Reading a nanobody interface on a bacterial GIY-YIG domain protein, mutant by mutant

The target is a GIY-YIG domain-containing protein from bacteria; the sequence used may be one domain of it. The binder is a nanobody, a single antibody domain of 122 residues.

Target sequence: MYFVYVLLSLKDKKFYIGFTYNVEKRLEQHNNGESKSTRPRRPFELVYYEGFKYKGDAINQELFYKSSQGRRMLKSRLKTVIERDKSTRGAGVANRNRL
Starting nanobody sequence: QVQLVESGGGLVQAGGSLRLSCAASGRTSRVLLMGWFRQAPGKERDIVAAILISSGRTYYADSVKGRFTISRDNAKNTVYLQMNSLKPEDTAVYYCNALELSESELYTEDSWGQGTQVTVSS

This is the structural model for those sequences.
Amino acid sequence: MYFVYVLLSLKDKKFYIGFTYNVEKRLEQHNNGESKSTRPRRPFELVYYEGFKYKGDAINQELFYKSSQGRRMLKSRLKTVIERDKSTRGAGVANRNRL
Amino acid sequence: QVQLVESGGGLVQAGGSLRLSCAASGRTSRVLLMGWFRQAPGKERDIVAAILISSGRTYYADSVKGRFTISRDNAKNTVYLQMNSLKPEDTAVYYCNALELSESELYTEDSWGQGTQVTVSS
């Protein structure tokens, strides 16, 4: 199985889209700084992935998610992630009130 | 390790044409596809077009279909983006991208060029 995966950068709040055979190992590699392109954007959270039998289908999906249209679709699928991120920003005030 | 060098950007009037070039050097044997992304100020970097190295199959963003053509020269490890009927909204920094399979073949990595500015005046 070939996986297209979606990470959320907790630093810049933007997605990273990639391809791997092992999503959990790949997330660990990103967070350990083993990918030069993502090293300055750490830490990452795995928020979504899709499995494909054929590499060509996974690559096509990866390219789509790297477009504005594909990002809009991901955001609509990941509403809980998006709402939690907004809530976390607002919850900074609420957390101060809980003490 | 793939190195990518873009050229061909510039200033052009609306309705005009430009041709971008991207030369790949270094270890190119693991490159699965090459493509072009663009980033306008305040926006995310978006895919424009890509070509699969093994099959020559192409991908285009809807906003450029019919106006832009990606092609490659296998002998030179070079991809081209022919940009016709340019519009002011095409103004951006254009980046060459290569998607490489890792040596272990368990994941992919992106490689990026430095970018070339394309400015389309109205």
């Amino acid at each position: 199985m070939y996986f297209v995966y979606v990470l959320l950068s907790l630093k810049d709040k933007k997605f990273y889209i990639g391809f791997t055979y092992n999503v959990e190992k790949r997330l660990e590699q990103h967070n350990n700084g083993e990918s030069k392109s993502t090293r300055p954007r750490r830490p990452f959270e795995l928020v979504y992935y899709e499995g494909f039998k054929y590499k060509g289908d996974a690559i096509n999906q990866e390219l789509f998610y790297k477009s504005s249209q594909g990002r809009r679709m991901l955001k609509s699928r990941l509403k809980t992630v998006i709402e939690r991120d907004k809530s976390t920003r607002g919850a900074g005030v609420a957390n101060r009130n809980r003490l | 390790q793939v190195q990518l060098v873009e050229s061909g950007g510039g200033l052009v009037q609306a309705g005009g044409s430009l041709r971008l070039s991207c030369a790949a050097s270094g270890r190119t044997s693991r490159v699965l596809l090459m493509g072009w992304f663009r980033q306008a100020p305040g926006k995310e970097r978006d895919i424009v077009a890509a070509i699969l190295i093994s099959s020559g199959r192409t991908y285009y963003a809807d906003s450029v279909k019919g106006r832009f053509t990606i092609s490659r020269d296998n002998a030179k490890n070079t991809v081209y983006l022919q940009m016709n009927s340019l519009k002011p909204e095409d103004t951006a920094v254009y980046y060459c991208n290569a998607l490489e399979l890792s040596e272990s073949e368990l994941y992919t990595e992106d490689s990026w060029g430095q970018g070339t500015q394309v400015t389309v005046s109205s």

Both chains are numbered sequentially as shown, so the nanobody numbers differ from standard antibody schemes. Every structure and every outcome described here is computed, not measured in a laboratory.

The site on the target combines helices (including K25, R26, Q29, I59, N60, E62, L63, F64 and K66), a strand with F19 and T20, and loops holding Y21, N22, S35 and S67. It is a mixed surface: nonpolar patches around I59, L63 and F64, with charged residues close by.

In the starting model, the nanobody's L33, I47 and Y59 lie against the target's L63. Its third loop runs along the strand, where L106 and T108 make backbone hydrogen bonds with the target's Y21 and F19. Nearby, Y107 touches the target's T20, R26 and Q29, E109 forms a salt bridge with R26, and D110 forms one with K66. Each mutant below changes the parent sequence, meaning the best design so far.

What happens with L99Q? L99 sits in the third loop and rests against the target's E62, a nonpolar side chain beside a charged one.
Result: the mutant comes out ahead in the prediction and becomes the parent sequence. Q99 now hydrogen-bonds to E62. A likely reason is that a polar amide suits a carboxylate better than a leucine can.

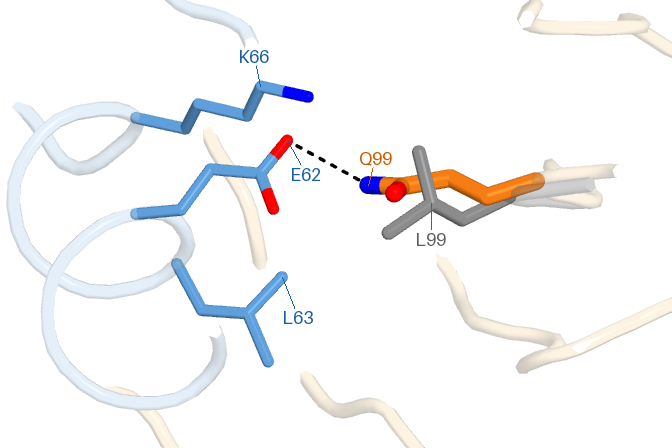
L99Q on the nanobody, old side chain in gray and new one in orange, with target residues E62, L63 and K66 in blue. These views use one predicted model apiece and draw its polar contacts as dashes; the text goes by what most predictions agree on, which may be fewer bonds.

Next, Y107H. In the parent sequence, the third-loop residue Y107 lies against the target's T20, R26 and Q29. Can a smaller aromatic ring replace it?
Result: the two come out level in the prediction, and the parent sequence stays. H107 still touches T20 and R26 and adds a hydrogen bond to R26, but contact with Q29 is gone. The gain and the loss may roughly offset each other.

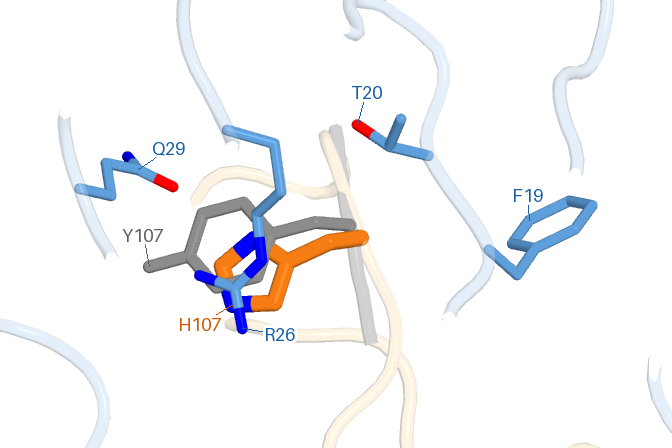
Y107H, shown with target residues F19, T20, R26 and Q29.

Now the second loop. Y59 rests its ring against the target's L63 and F64. What does a long, positively charged side chain do there, in Y59R?
Result: the mutant is predicted to bind more weakly, so the parent sequence stays. R59 reaches N60 and L63 but no longer touches F64. Probably a charged chain is a poorer partner for this nonpolar patch than an aromatic ring.

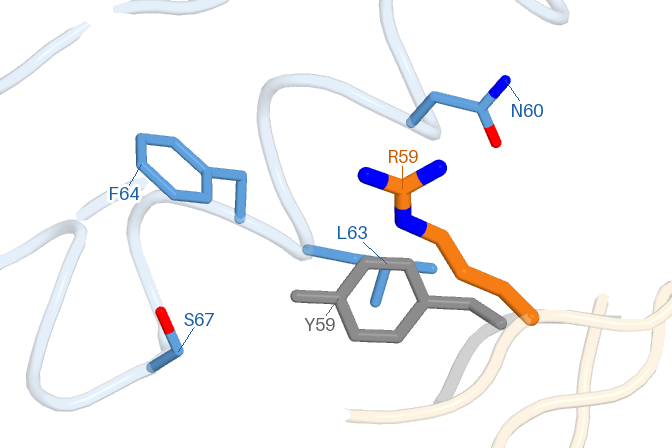
Y59R, shown with target residues N60, L63, F64 and S67.

At the same position, Y59F keeps the ring and removes only the hydroxyl. Does that hydroxyl matter beside the target's L63 and F64?
Result: no clear change is predicted, and the parent sequence is kept. F59 lies against the same two target residues, which suggests that the ring does most of the work here.

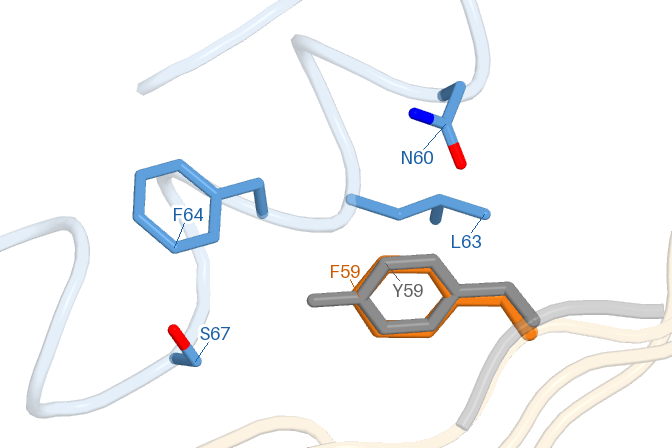
Y59F, shown with target residues N60, L63, F64 and S67.

E109, near the end of the third loop, forms a salt bridge with the target's R26 and both touches and hydrogen-bonds to S35. What does E109Y do, trading the charge for an aromatic ring?
Result: the mutant is predicted to bind about as well as the parent sequence, which stays. Y109 makes no lasting contact with the target. The contacts do not explain why losing a salt bridge costs so little; perhaps it contributes only modestly.

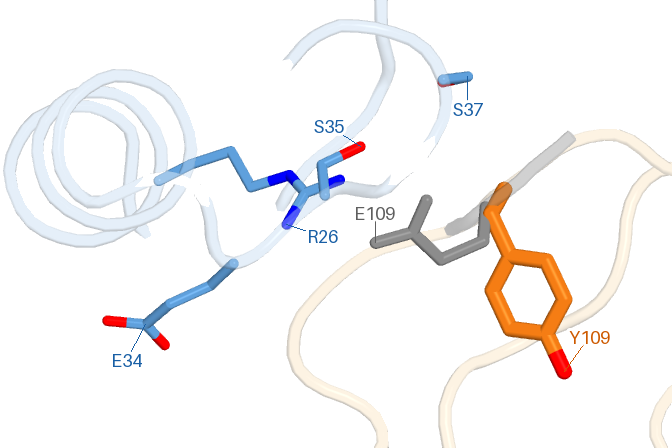
E109Y, shown with target residues R26, E34, S35 and S37.

Back to position 59, where Y59 covers the target's L63 and F64. What if nearly all of the side chain is removed, in Y59A?
Result: the mutant falls far behind in the prediction, and the parent sequence remains. A59 only grazes L63 and does not reach F64. The small methyl group probably leaves much of the nonpolar patch uncovered.

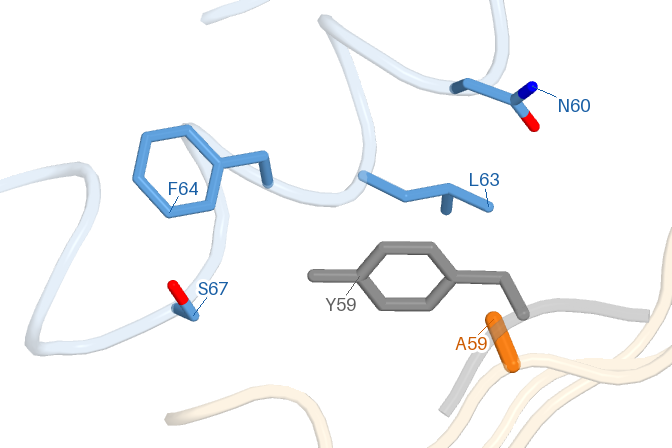
Y59A, shown with target residues N60, L63, F64 and S67.

Three mutations now arrive together: A50F, Y107R and E109M. In the parent sequence, A50 rests against the target's L63, Y107 against T20, R26 and Q29, and E109 pairs with R26 and S35. How does the set fare?
Result: it is predicted to impair binding severely, and the parent sequence stays. The model settles on no trustworthy arrangement, so there are no new contacts to read. Y107R would put a positive charge near the target's R26, and A50F would add bulk, but the loss cannot be pinned on any one of the three.

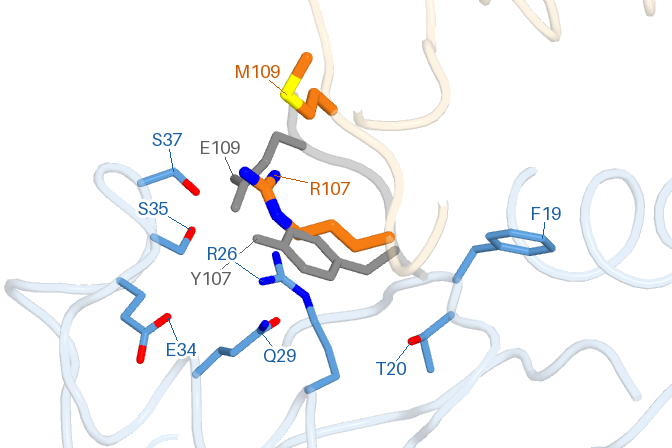
Y107R and E109M, shown with target residues F19, T20, R26, Q29, E34, S35 and S37.

Y107 touches the target's T20, R26 and Q29. Since R26 is positively charged, is a negative side chain a good idea, as in Y107D?
Result: the mutant comes out behind in the prediction, so the parent sequence is kept. D107 does form a salt bridge with R26, yet it no longer touches T20 or Q29. The likely lesson is that the added charge pairing does not make up for the contact surface a short side chain gives up.

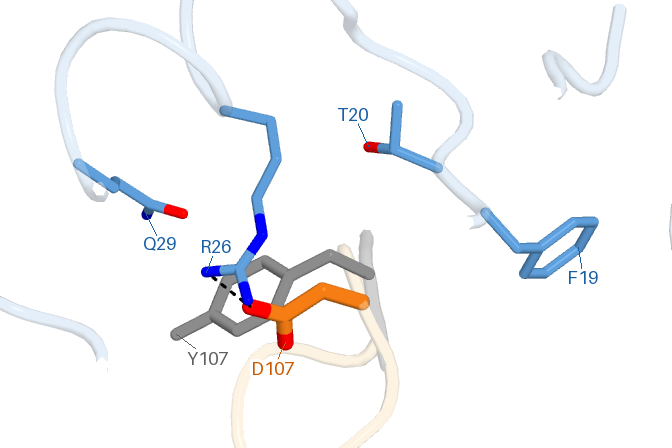
Y107D, shown with target residues F19, T20, R26 and Q29.

If Y59 meets the nonpolar residues L63 and F64 on the target, will any nonpolar side chain do? Y59L tests a branched one without a ring.
Result: the mutant is predicted to bind far more weakly, and the parent sequence holds. L59 touches N60 and L63 but not F64. Being nonpolar seems not to be enough; the flat aromatic ring appears to matter.

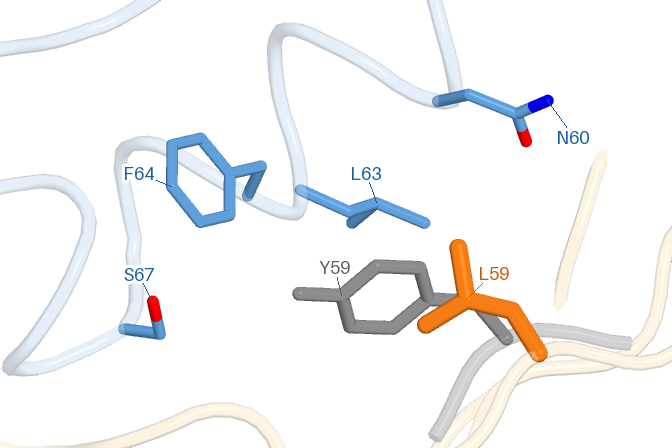
Y59L, shown with target residues N60, L63, F64 and S67.

What of Y107T, which replaces the ring over the target's T20, R26 and Q29 with a small, polar, uncharged side chain?
Result: the outcome is level with the parent sequence, which is retained. T107 still touches T20 and R26, and its side chain hydrogen-bonds to the backbone of F19. That new bond may compensate for the lost ring, even though Q99 loses its hydrogen bond to E62 in this model.

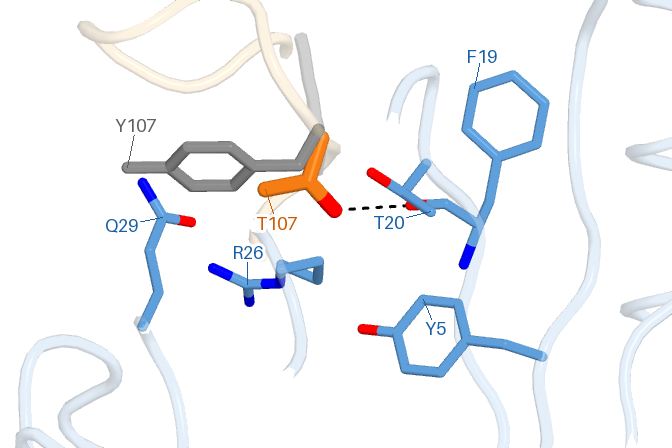
Y107T, shown with target residues Y5, F19, T20, R26 and Q29.

Another trio follows: Y59W, E105Q and E109W. Y59 covers the target's L63 and F64, E105 makes only faint contact with Y21, and E109 pairs with R26 and S35. Do two larger rings and one lost charge help?
Result: the trio is predicted to bind more weakly, and the parent sequence stays. W59 still lies against L63 and F64, Q105 is as peripheral as E105 was, and W109 finds no lasting partner. The contacts do not show which mutation is responsible.

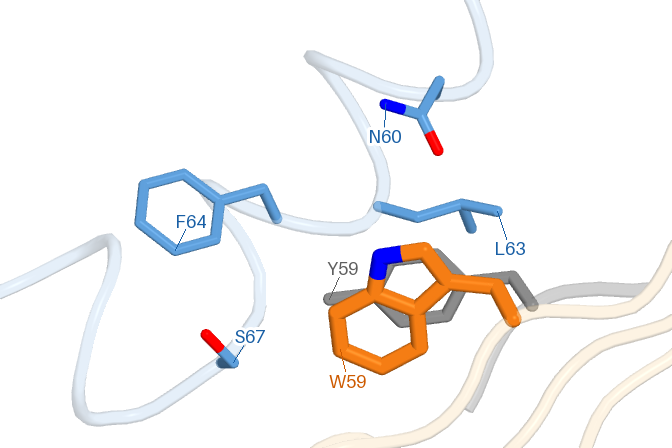
Y59W, shown with target residues N60, L63, F64 and S67.

A50T, L52S and D110G are also made together. In the parent sequence, A50 rests against the target's L63, L52 against I59, and D110 is only faintly in contact with Y16 and K66. What is the combined effect?
Result: the mutant falls far behind in the prediction, leaving the parent sequence in place. No reliable pose emerges, so its contacts cannot be described. L52S removes nonpolar surface facing I59, which may contribute, but the three mutations cannot be separated.

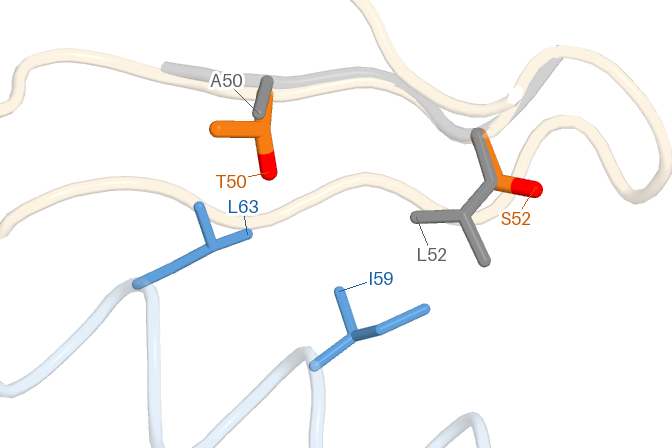
A50T and L52S laid onto the earlier design's pose, with target residues I59 and L63.

Y107F removes only the hydroxyl from the ring that lies against the target's T20, R26 and Q29. Is that hydroxyl needed?
Result: binding is predicted to be about the same, and the parent sequence stays. F107 touches the same three residues, so the hydroxyl probably adds little.

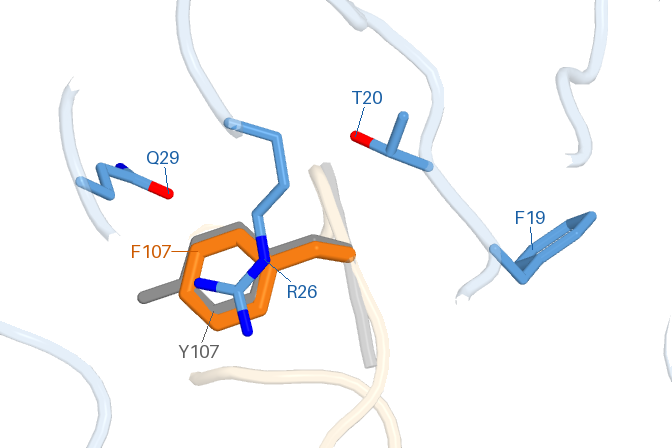
Y107F, shown with target residues F19, T20, R26 and Q29.

How does position 59 respond to a negative charge, in Y59E? The tyrosine it replaces rests against the target's L63 and F64.
Result: the mutant is predicted to impair binding, so the parent sequence is kept. E59 makes no lasting contact with the target, and a backbone hydrogen bond between the nanobody's I47 and the target's K66 is lost too. A charged carboxylate is probably a poor match for nonpolar L63 and F64.

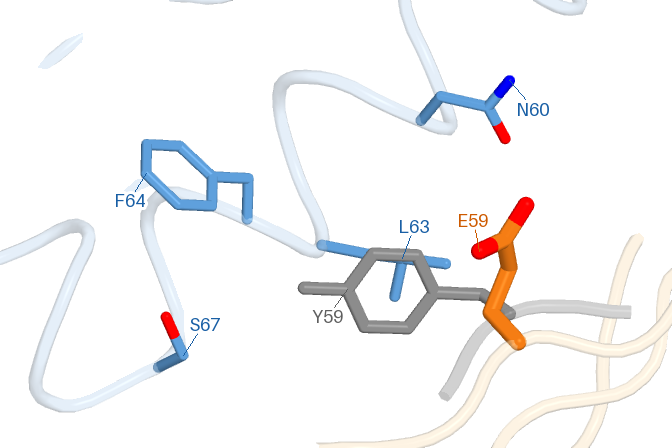
Y59E, shown with target residues N60, L63, F64 and S67.

Q99 now hydrogen-bonds to the target's E62. What if a large aromatic ring takes its place, in Q99F?
Result: the mutant comes out far behind in the prediction, and the parent sequence remains. The model offers no dependable pose. Phenylalanine's side chain cannot hydrogen-bond to E62, which is a plausible part of the reason.

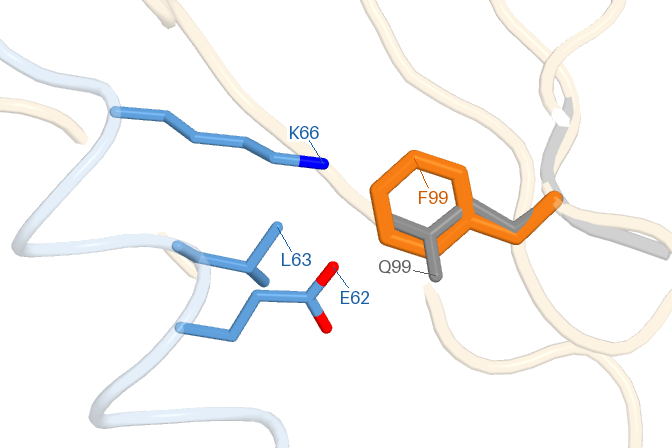
Q99F laid onto the earlier design's pose, with target residues E62, L63 and K66.

In the second loop, L52 rests against the target's I59. What does L52H do, bringing a ring that can also form hydrogen bonds?
Result: the mutant is predicted to bind more tightly and becomes the new parent sequence. H52 keeps contact with I59, adds G56 and hydrogen-bonds to N60. Combining nonpolar contact with a polar one is the likely advantage. Elsewhere, the nanobody's R57 gains a salt bridge with the target's D57, while E109 loses its own with R26.

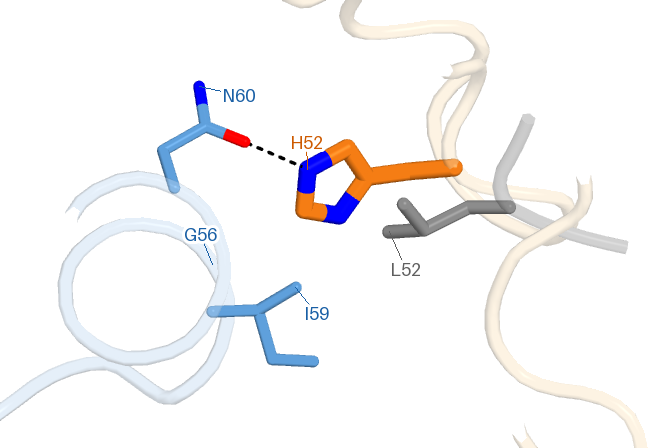
L52H, shown with target residues G56, I59 and N60.

With H52 in place, Y59 touches the target's N60 as well as L63 and F64. Does Y59E fare differently in this new setting?
Result: it again comes out behind in the prediction, and the parent sequence stays. E59 now hydrogen-bonds to N60 and touches L63, but contact with F64 is lost. The polar bond probably does not replace what the ring provides against F64.

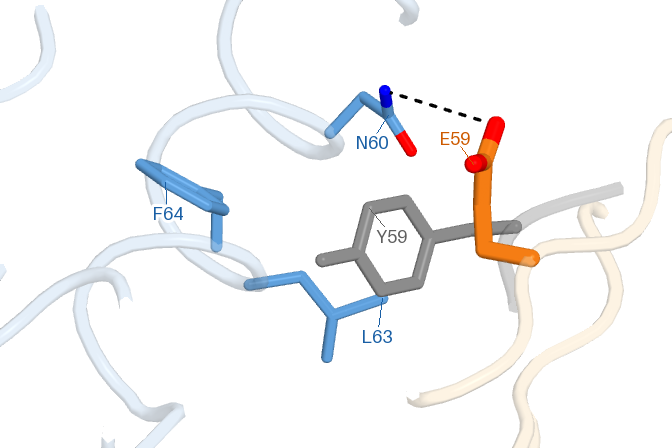
Y59E, shown with target residues N60, L63 and F64.

Three mutations come together once more: R57S, Y59F and L106G. R57 forms a salt bridge with the target's D57, Y59 covers N60, L63 and F64, and L106 touches N22 and K25 while its backbone hydrogen-bonds to T20 and Y21. What does the set do?
Result: the mutant is predicted to improve binding, and it becomes the parent sequence. S57 has no lasting contact, F59 keeps all three of its neighbors, and G106 keeps both backbone bonds. Elsewhere in the third loop, L101 now touches the target's Y21, while E103 hydrogen-bonds to Y21 and forms a salt bridge with K55. These new contacts may explain the gain, but it belongs to the trio, not to any single mutation.

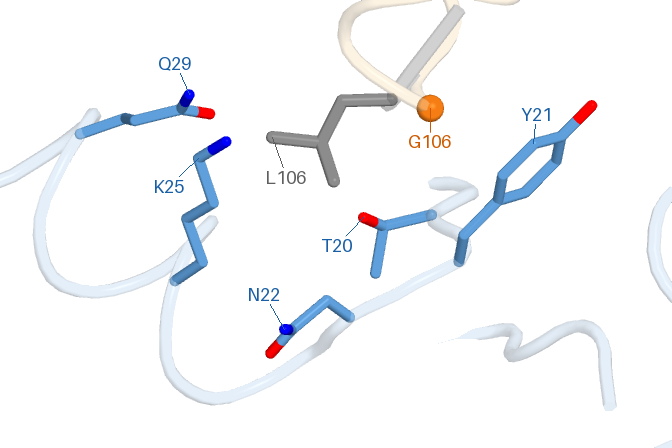
L106G, shown with target residues T20, Y21, N22, K25 and Q29.

Does the changed third loop alter the answer for Y107F? Y107 still lies against the target's T20, R26 and Q29.
Result: the prediction again shows no real difference, so the parent sequence is kept. F107 holds on to T20 and R26 and drops Q29. As before, the hydroxyl seems dispensable.

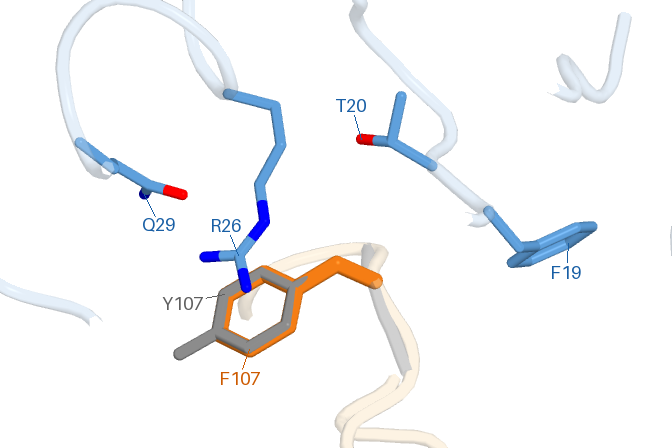
Y107F, shown with target residues F19, T20, R26 and Q29.

The best design overall is therefore the nanobody carrying L52H, R57S, Y59F, L99Q and L106G. It is predicted to bind far better than the starting sequence, and its modelled interface is a confident one.

Final nanobody sequence: QVQLVESGGGLVQAGGSLRLSCAASGRTSRVLLMGWFRQAPGKERDIVAAIHISSGSTFYADSVKGRFTISRDNAKNTVYLQMNSLKPEDTAVYYCNAQELSESEGYTEDSWGQGTQVTVSS

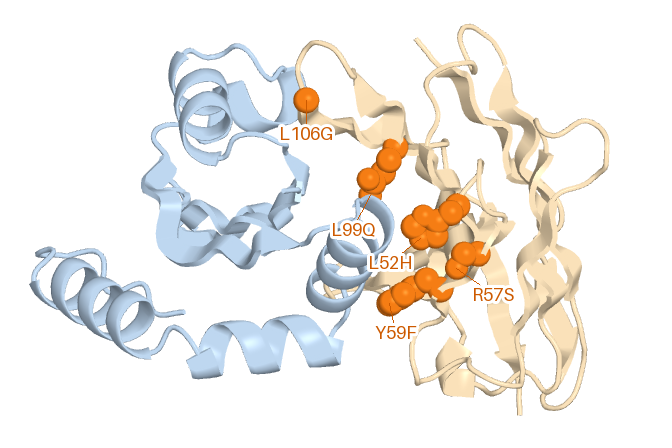
The whole final complex, target in pale blue and nanobody in pale orange, with side chains that differ from the start as orange spheres.

What does this target want from a binder? The predictions favor an aromatic side chain at position 59, facing the target's L63 and F64. Tyrosine and phenylalanine come out level there, while alanine, leucine, arginine and glutamate all fall behind and all lose contact with F64. Tryptophan was seen only alongside other mutations, so its own effect is open.

At position 52, they favor a side chain that can touch I59 and also hydrogen-bond to N60, as histidine does. Serine there appeared only within a failing trio. At position 99, beside E62, they favor a polar, uncharged side chain such as glutamine over leucine or phenylalanine.

Position 107 is more forgiving: tyrosine, phenylalanine, histidine and threonine are all predicted to do about equally well, and all keep contact with T20 and R26. Aspartate, which loses T20, is best avoided, even though it pairs with R26. Position 109 also tolerates a swap of glutamate for tyrosine, so its salt bridge with R26 looks helpful at most.

The third loop's backbone bonds to the strand and to Y21 survive a glycine at position 106. Whether that glycine, or the serine at position 57, helps by itself remains unknown. So does the separate role of A50 and D110, which were changed only in groups.